Interviewer: The target is thioredoxin, with this sequence: MGKYLNATDQNFKSEILDSDKVALVDFWAAWCGPCVMLGPTIEELAADYEGKAVIAKVNVDENPNTAAQYGIRSIPTMLIFKNGEVVDQMVGAMPKNMIAEKIDAQLA

The starting binder is: SPFEGVGKLLANYFGRPDGSRVVEFAAFNRDGELAAAVAFVLSRDEEERLRQLEEAREFVERAVRAAERKGEYELAEEIRRTYEEAIREVLQ

Backbone model:
């Protein structure tokens, strides 16, 4: 069973930006139907990428500073980080294989 | 594109207790599987709200174009109408 990282305003820098791994970060909220639908996909990705990439979620209601910093306009939005910088963005829930392709593109 | 097999667009819109308004769009393939979905909490700032509405329009247009590429013009129009109704309702 894969466990995603719960990223927050307090740990985002150390866990995501300072990481030596590619990170996928899913911005979500509990009231968001599409975000809830994406949840199982994120858990599967966390299992698939254990040791290969960081898979994380940021709750935007609980972590407004991080959401604001990256200009999150709609949810879910997934950002891919590499070497402390955003290198890709996916707006909206989508199938696992499409998300995985974008992660893999950054691991190459 | 996640929209290649699109068969339906659903919209949901509602108010939150703090007075903010939410619109959600979900595109489903013909087999009933989710193709793509997104939600917006509409900003009270007019300029940001317009950017959100543009993003919502682009999301829906991807579904419309996928239907049109397959010659499914009645589906494309239904998708467009679903979008237009949802935006009209959430902006009232």
């Amino acid at each position: 069973m894969g466990k995603y990282l719960n990223a927050t305003d307090q740990n985002f820098k150390s866990e995501i930006l300072d990481s030596d791994k590619v990170a996928l970060v899913d911005f979500w909220a509990a009231w968001c139907g599409p975000c809830v639908m994406l949840g199982p996909t994120i858990e599967e990705l966390a299992a698939d990428y254990e040791g290969k990439a960081v898979i994380a979620k940021v709750n935007v209601d609980e972590n407004p500073n991080t959401a604001a910093q990256y200009g999150i306009r709609s949810i879910p939005t997934m950002l891919i980080f590499k070497n402390g910088e955003v290198v890709d963005q996916m707006v909206g829930a989508m199938p696992k294989n499409m998300i995985a392709e974008k992660i893999d593109a950054q691991l190459a | 594109s996640p929209f290649e097999g699109v068969g339906k667009l659903l919209a949901n819109y509602f108010g939150r207790p703090d007075g903010s308004r939410v619109v959600e769009f979900a595109a489903f393939n013909r087999d009933g599987e989710l193709a793509a979905a997104v939600a917006f909490v509409l900003s009270r700032d007019e300029e940001e709200r317009l950017r959100q509405l543009e993003e919502a329009r682009e999301f829906v247009e991807r579904a419309v174009r996928a239907a049109e590429r397959k010659g499914e013009y009645e589906l494309a129009e239904e998708i467009r109408r679903t979008y237009e109704e949802a935006i009209r309702e959430v902006l009232q």

Designer: Every structure and binding outcome here is a prediction from a modeled interface, not a measurement.

Interviewer: The first step is S1D in the binder. What does it do?

Designer: S1, in the N-terminal loop, only grazes target M98. With aspartate, predicted affinity increases, and this design becomes the reference against which the next mutation is compared. D1 has the same faint contact, so the contacts don't explain the gain.

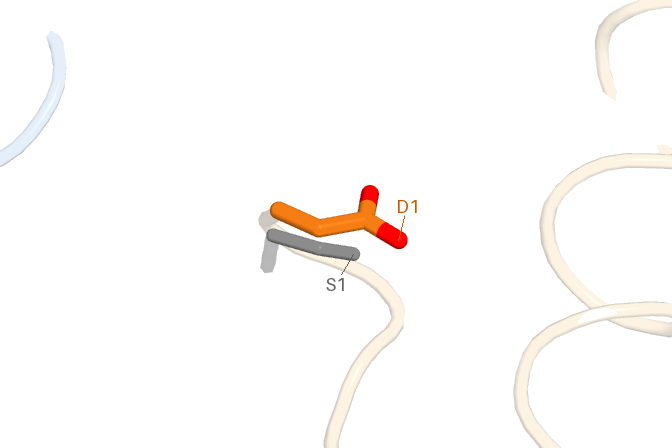
Binder mutation S1D, with the old side chain gray and the new one orange; target residues, blue in these close-ups, are too distant to be drawn here. Throughout, dashed lines are the polar contacts of just the one model drawn; the description keeps to bonds found in a majority of the models.

Interviewer: What about R51F/E55H, in the binder's first helix?

Designer: Both original residues touch target R73: R51 brings a like charge close, while E55 forms a salt bridge. The pair is predicted to impair binding, so the reference stays. F51 still lies against R73, but H55 only brushes target S74 and V91. Elsewhere, binder F14, F28 and L34 gain contacts, while R16, V38 and A39 lose some. Losing the salt bridge may outweigh any relief from repulsion, though neither mutation is isolated.

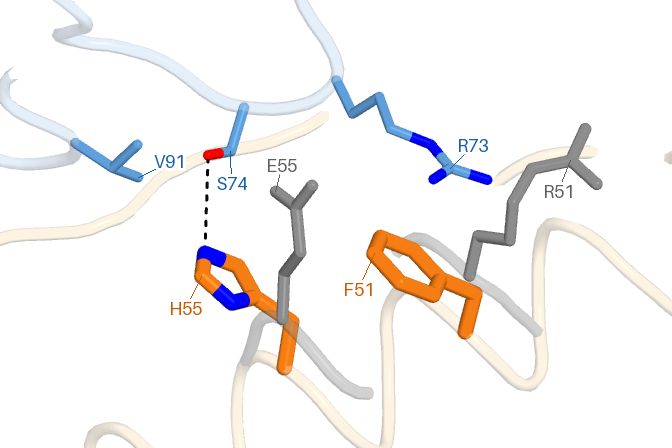
Binder mutations R51F/E55H, with target R73, S74 and V91.

Interviewer: And E24L, on the binder's second strand?

Designer: E24 hydrogen-bonds to the backbone of target G33 and rests against P34. Predicted affinity is far lower with leucine. The model cannot place the binder reliably, so there are no new contacts to read. Leucine's side chain cannot form hydrogen bonds, which probably removes an anchor.

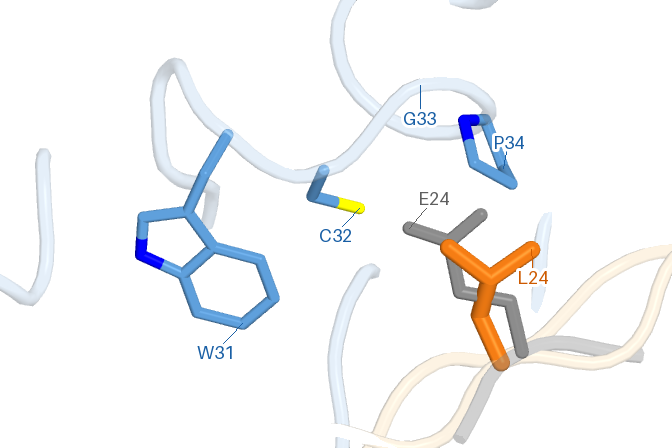
Binder mutation E24L, with target W31, C32, G33 and P34.

Interviewer: How does F40L fare?

Designer: F40, on the binder's third strand, lies against target S74. Leucine is predicted to be harmful. It keeps that contact, but the salt bridge from binder E55 to target R73 disappears. The larger aromatic ring may help hold those neighbors in position.

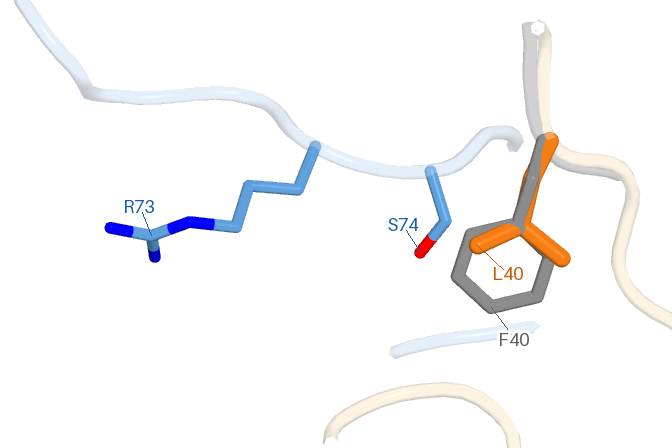
Binder mutation F40L, with target R73 and S74.

Interviewer: Next door on that strand, what happens with A39V?

Designer: Binder A39 touches target P34 and makes a backbone-to-backbone hydrogen bond with target I75. Predicted affinity decreases sharply, and no dependable complex emerges. Backbone pairing holds the chains close together, so there may be no room for valine's extra methyl groups.

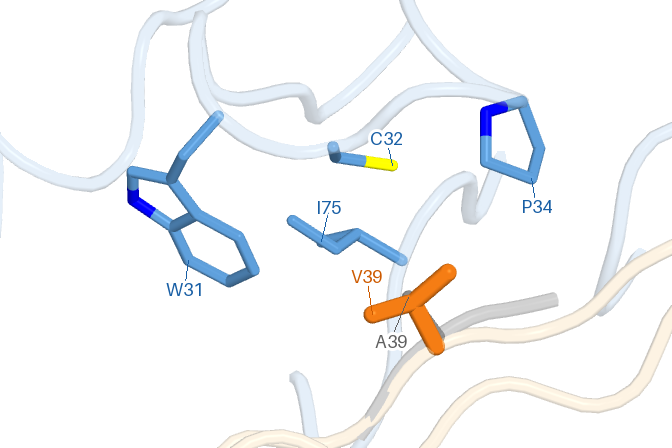
Binder mutation A39V, with target W31, C32, P34 and I75.

Interviewer: What does A37P do?

Designer: Binder A37, on the same strand, also touches target P34, and its backbone hydrogen-bonds to that of target A93. Proline is predicted to impair binding severely, leaving the binder's placement uncertain. It has no backbone amide hydrogen and restricts the chain's shape, and either feature could disrupt the pairing.

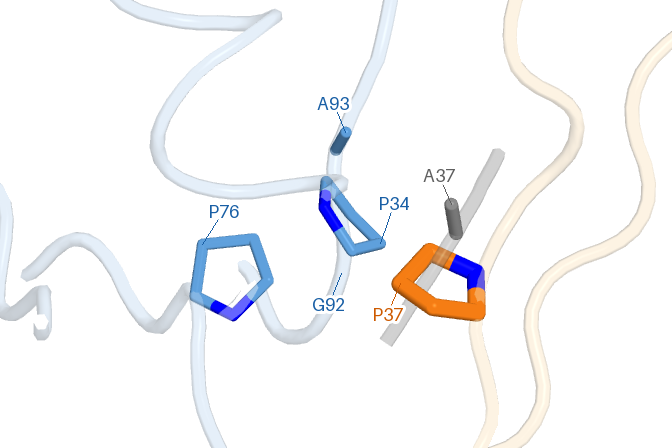
Binder mutation A37P, with target P34, P76, G92 and A93.

Interviewer: And A37N, at the same position?

Designer: This again replaces the alanine that meets target P34 and A93. Predicted affinity is much lower here too, with no trustworthy arrangement of the chains. Asparagine keeps the amide hydrogen, so proline's backbone chemistry cannot explain both results. A plausible common cause is that this tight spot suits a very small, nonpolar side chain.

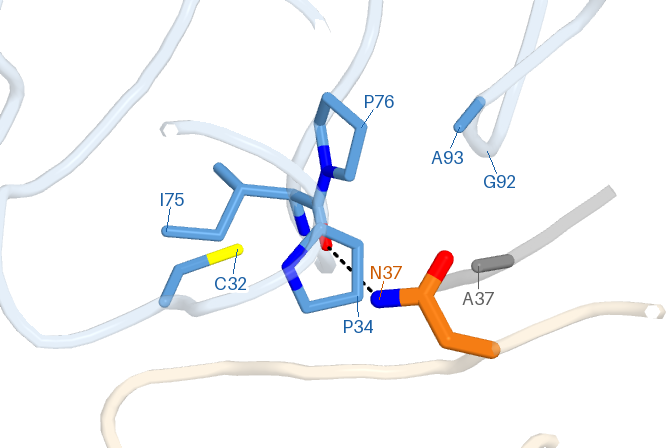
Binder mutation A37N, with target residues including P34, I75, G92 and A93.

Interviewer: Back at the binder's N-terminus, what comes of P2E?

Designer: P2 sits against target M98. Glutamate is predicted to be very harmful, and the model gives no reliable contacts. Trading a rigid, nonpolar ring for a flexible, charged chain could loosen the loop or suit the methionine poorly, though the size of the effect is hard to explain from that contact alone.

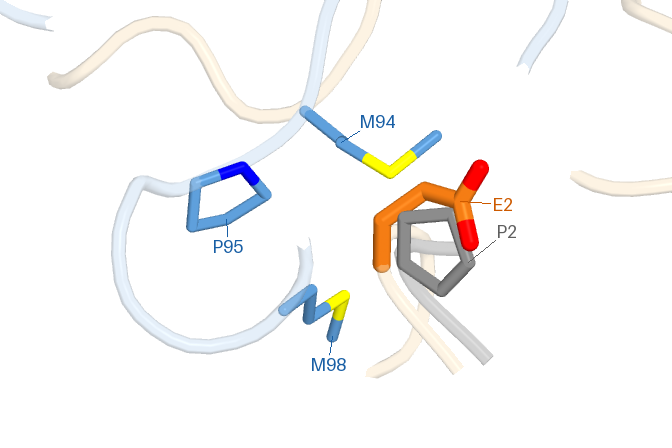
Binder mutation P2E, with target M94, P95 and M98.

Interviewer: The next step is V38I. How does it compare?

Designer: V38 lies between the binder's two backbone-bonded alanines and contacts target G92. Predicted affinity decreases. I38 meets target V91 instead, and binder A39 loses its contact with target P34. The added bulk may nudge the strand out of its close fit.

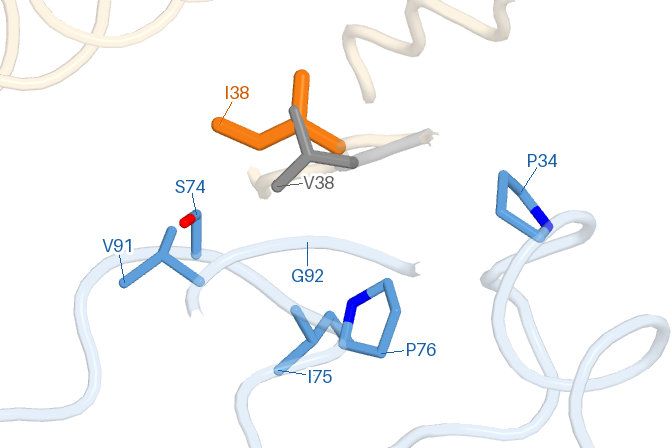
Binder mutation V38I, with target residues including P34, V91 and G92.

Interviewer: What about E55R?

Designer: Binder E55 lies alongside target R73 and forms the salt bridge with it. Reversing the charge is predicted to impair binding greatly. The bound geometry is unresolved, but the likely trouble is that an attraction becomes a repulsion, with binder R51 already adding positive charge nearby.

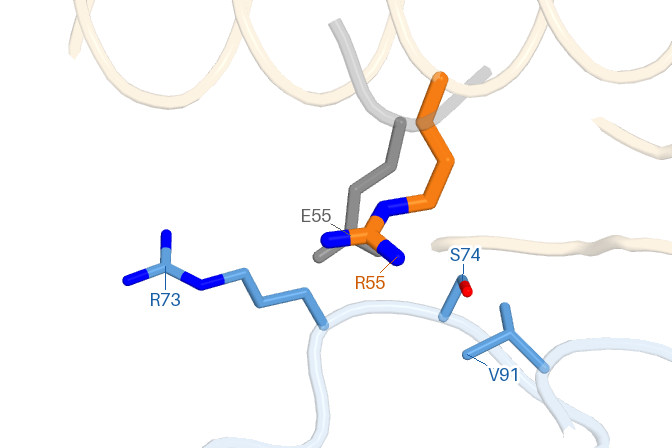
Binder mutation E55R, with target R73, S74 and V91.

Interviewer: And A35E/A39F, both on the binder's third strand?

Designer: A35 lightly touches target A93, M94 and P95, while A39 contacts target P34 and pairs with the I75 backbone. Predicted affinity is far lower, and the model settles on no convincing complex. Given the valine result, crowding by phenylalanine is a reasonable suspicion, but this step cannot separate the mutations.

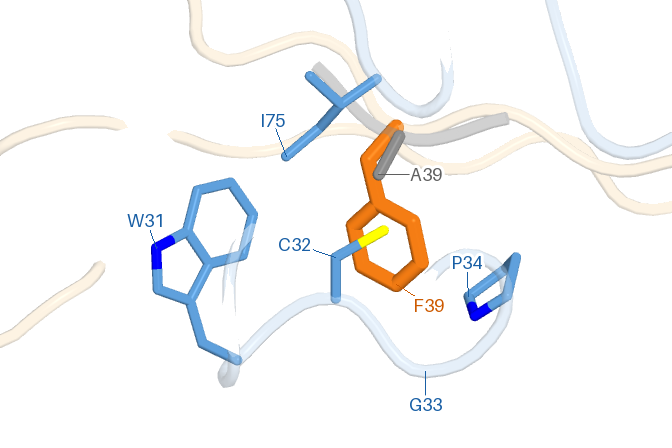
Binder mutation A39F from the A35E/A39F pair, with target W31, C32, G33, P34 and I75.

Interviewer: What happens with V38K?

Designer: It replaces the binder valine that touches target G92. Predicted affinity decreases steeply, with no clear bound position. Lysine is long and charged, and favors strands less than valine does. Together with the isoleucine result, this suggests a preference for a compact, nonpolar residue.

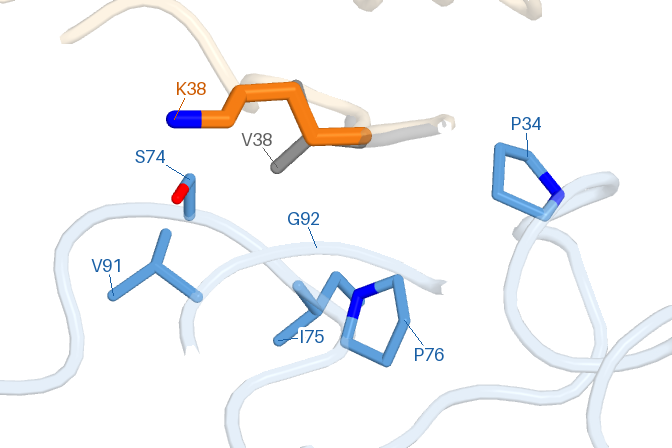
Binder mutation V38K, with target residues including P76, V91 and G92.

Interviewer: What does A39F do by itself?

Designer: Now only the binder alanine beside target P34 and I75 changes. The mutation is predicted to be very harmful, again without a dependable structure. It is enough to cause a large loss without A35E, whose own effect remains unknown. Both valine and phenylalanine seem too big for this position.

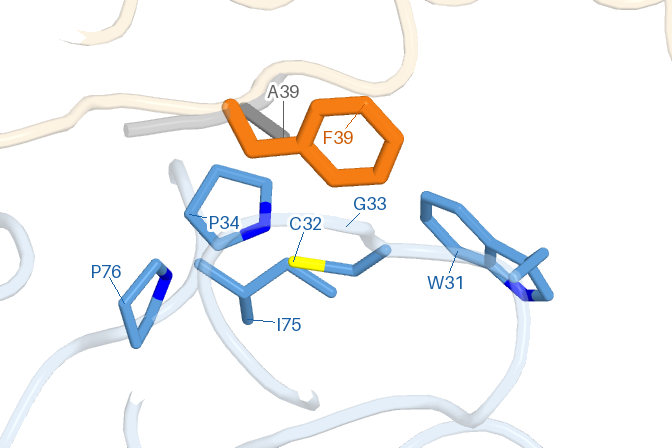
Binder mutation A39F, with target residues including W31, P34, I75 and P76.

Interviewer: And A35L?

Designer: Binder A35 has only glancing contact with target A93, M94 and P95. With leucine, predicted affinity is higher, and the reference becomes S1D/A35L. L35 skims the same residues, so the contacts offer no clear explanation. A somewhat larger nonpolar side chain may suit the edge of this hydrophobic patch.

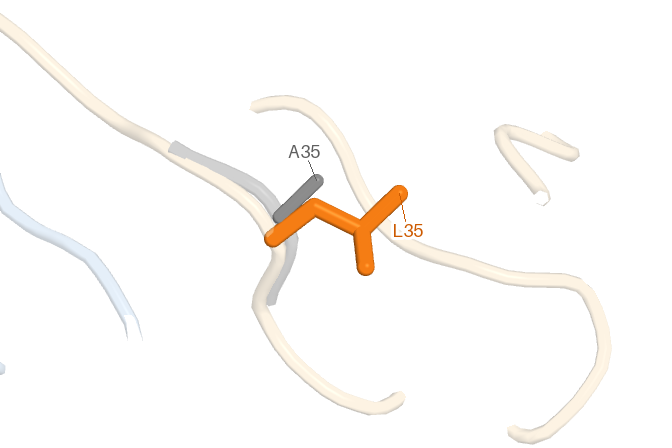
Binder mutation A35L, with no target residue near enough to be drawn.

Interviewer: From that reference, what does L35W do?

Designer: It replaces the binder leucine skimming target A93, M94 and P95. Tryptophan is predicted to impair binding severely, and its contacts cannot be assigned with confidence. Its broad, rigid rings may not fit where leucine does.

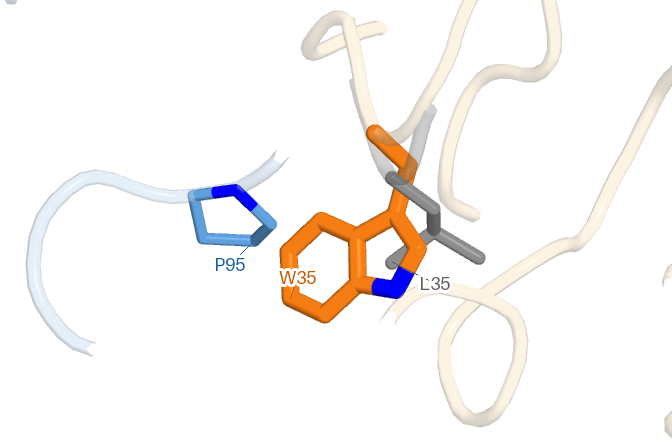
Binder mutation L35W, with target P95.

Interviewer: How about L10I/E55R?

Designer: L10, on the binder's first strand, has no consistent contact with the target, while E55 makes the salt bridge to target R73. Predicted affinity is much lower, and the binder's placement is again uncertain. E55R alone gives a similar loss in the earlier reference, so it is the likely cause. L10I does not rescue it, and its own effect is unknown.

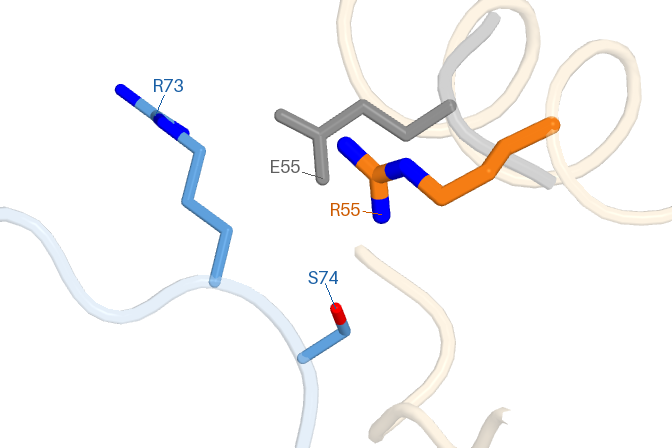
Binder mutation E55R from the L10I/E55R pair, with target R73 and S74.

Interviewer: What comes of A36L/Q52M?

Designer: A36, on the binder's third strand, just brushes target A93. Q52, in its first helix, touches target R73 and hydrogen-bonds to that residue's backbone. Predicted affinity increases greatly, and both mutations join the reference.

L36 now rests against target G92 and M94, while M52 stays against R73 without the hydrogen bond. Binder F14 gains contact with target W31, binder L34 reaches target A93, and binder V38 shifts from target G92 to V91. Binder P2 and E48 lose their packing against target M98 and R73, respectively. Leucine plausibly buries more nonpolar surface, and methionine may suit the hydrocarbon part of the arginine, but neither can be credited alone.

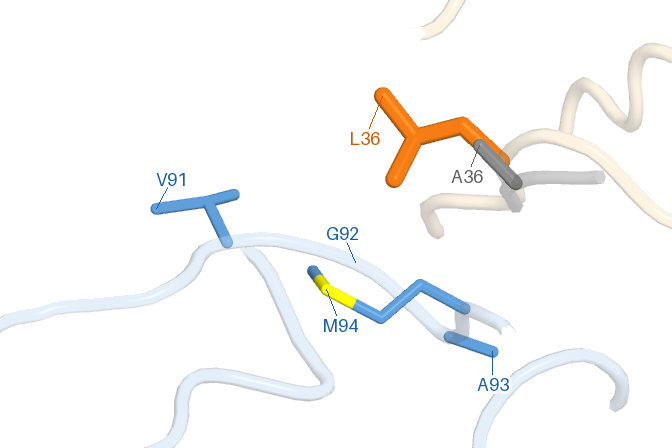
Binder mutation A36L from the A36L/Q52M pair, with target V91, G92, A93 and M94.

Interviewer: Which design is best overall?

Designer: The one carrying S1D/A35L/A36L/Q52M. Its predicted affinity is far higher than the starting binder's, and its interface is modeled with confidence. Its sequence is: DPFEGVGKLLANYFGRPDGSRVVEFAAFNRDGELLLAVAFVLSRDEEERLRMLEEAREFVERAVRAAERKGEYELAEEIRRTYEEAIREVLQ

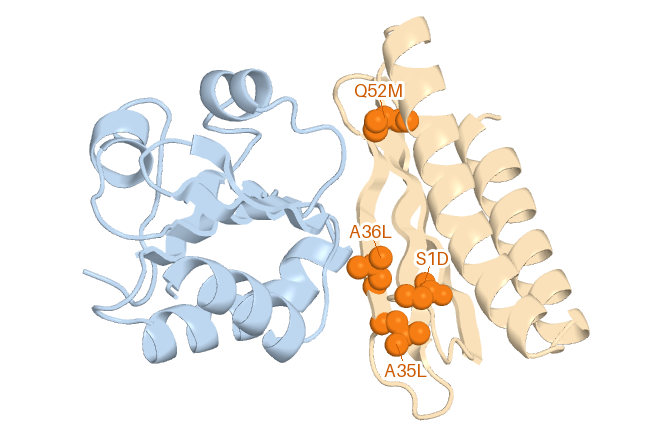
The whole final complex, with the target pale blue, the binder pale orange and the side chains that differ from the start as orange spheres.

Interviewer: So what does this target want from a binder?

Designer: The predictions favor a strand that pairs closely with the backbone of target A93 and I75, through alanines at binder positions 37 and 39. Along that strand they favor nonpolar side chains of particular sizes: compact V38, aromatic F40 and leucine at 35. Leucine at 36, against target G92 and M94, is favored in combination with methionine at binder position 52.

Around the strand, the best model covers target W31 with binder F14, R16, V22 and V41, and target M37 with binder F28 and L34. Binder R16 also forms a salt bridge with target D61, though no step tests these surrounding positions. The favored polar anchors are binder E24, hydrogen-bonded to the target G33 backbone, and binder E55, paired with target R73. At the binder's N-terminus, D1 and P2 are preferred for less clear reasons.

The predictions argue against enlarging binder positions 37, 38 or 39, putting proline at 37 or tryptophan at 35, removing the hydrogen-bonding side chain at 24, and placing a positive charge at 55.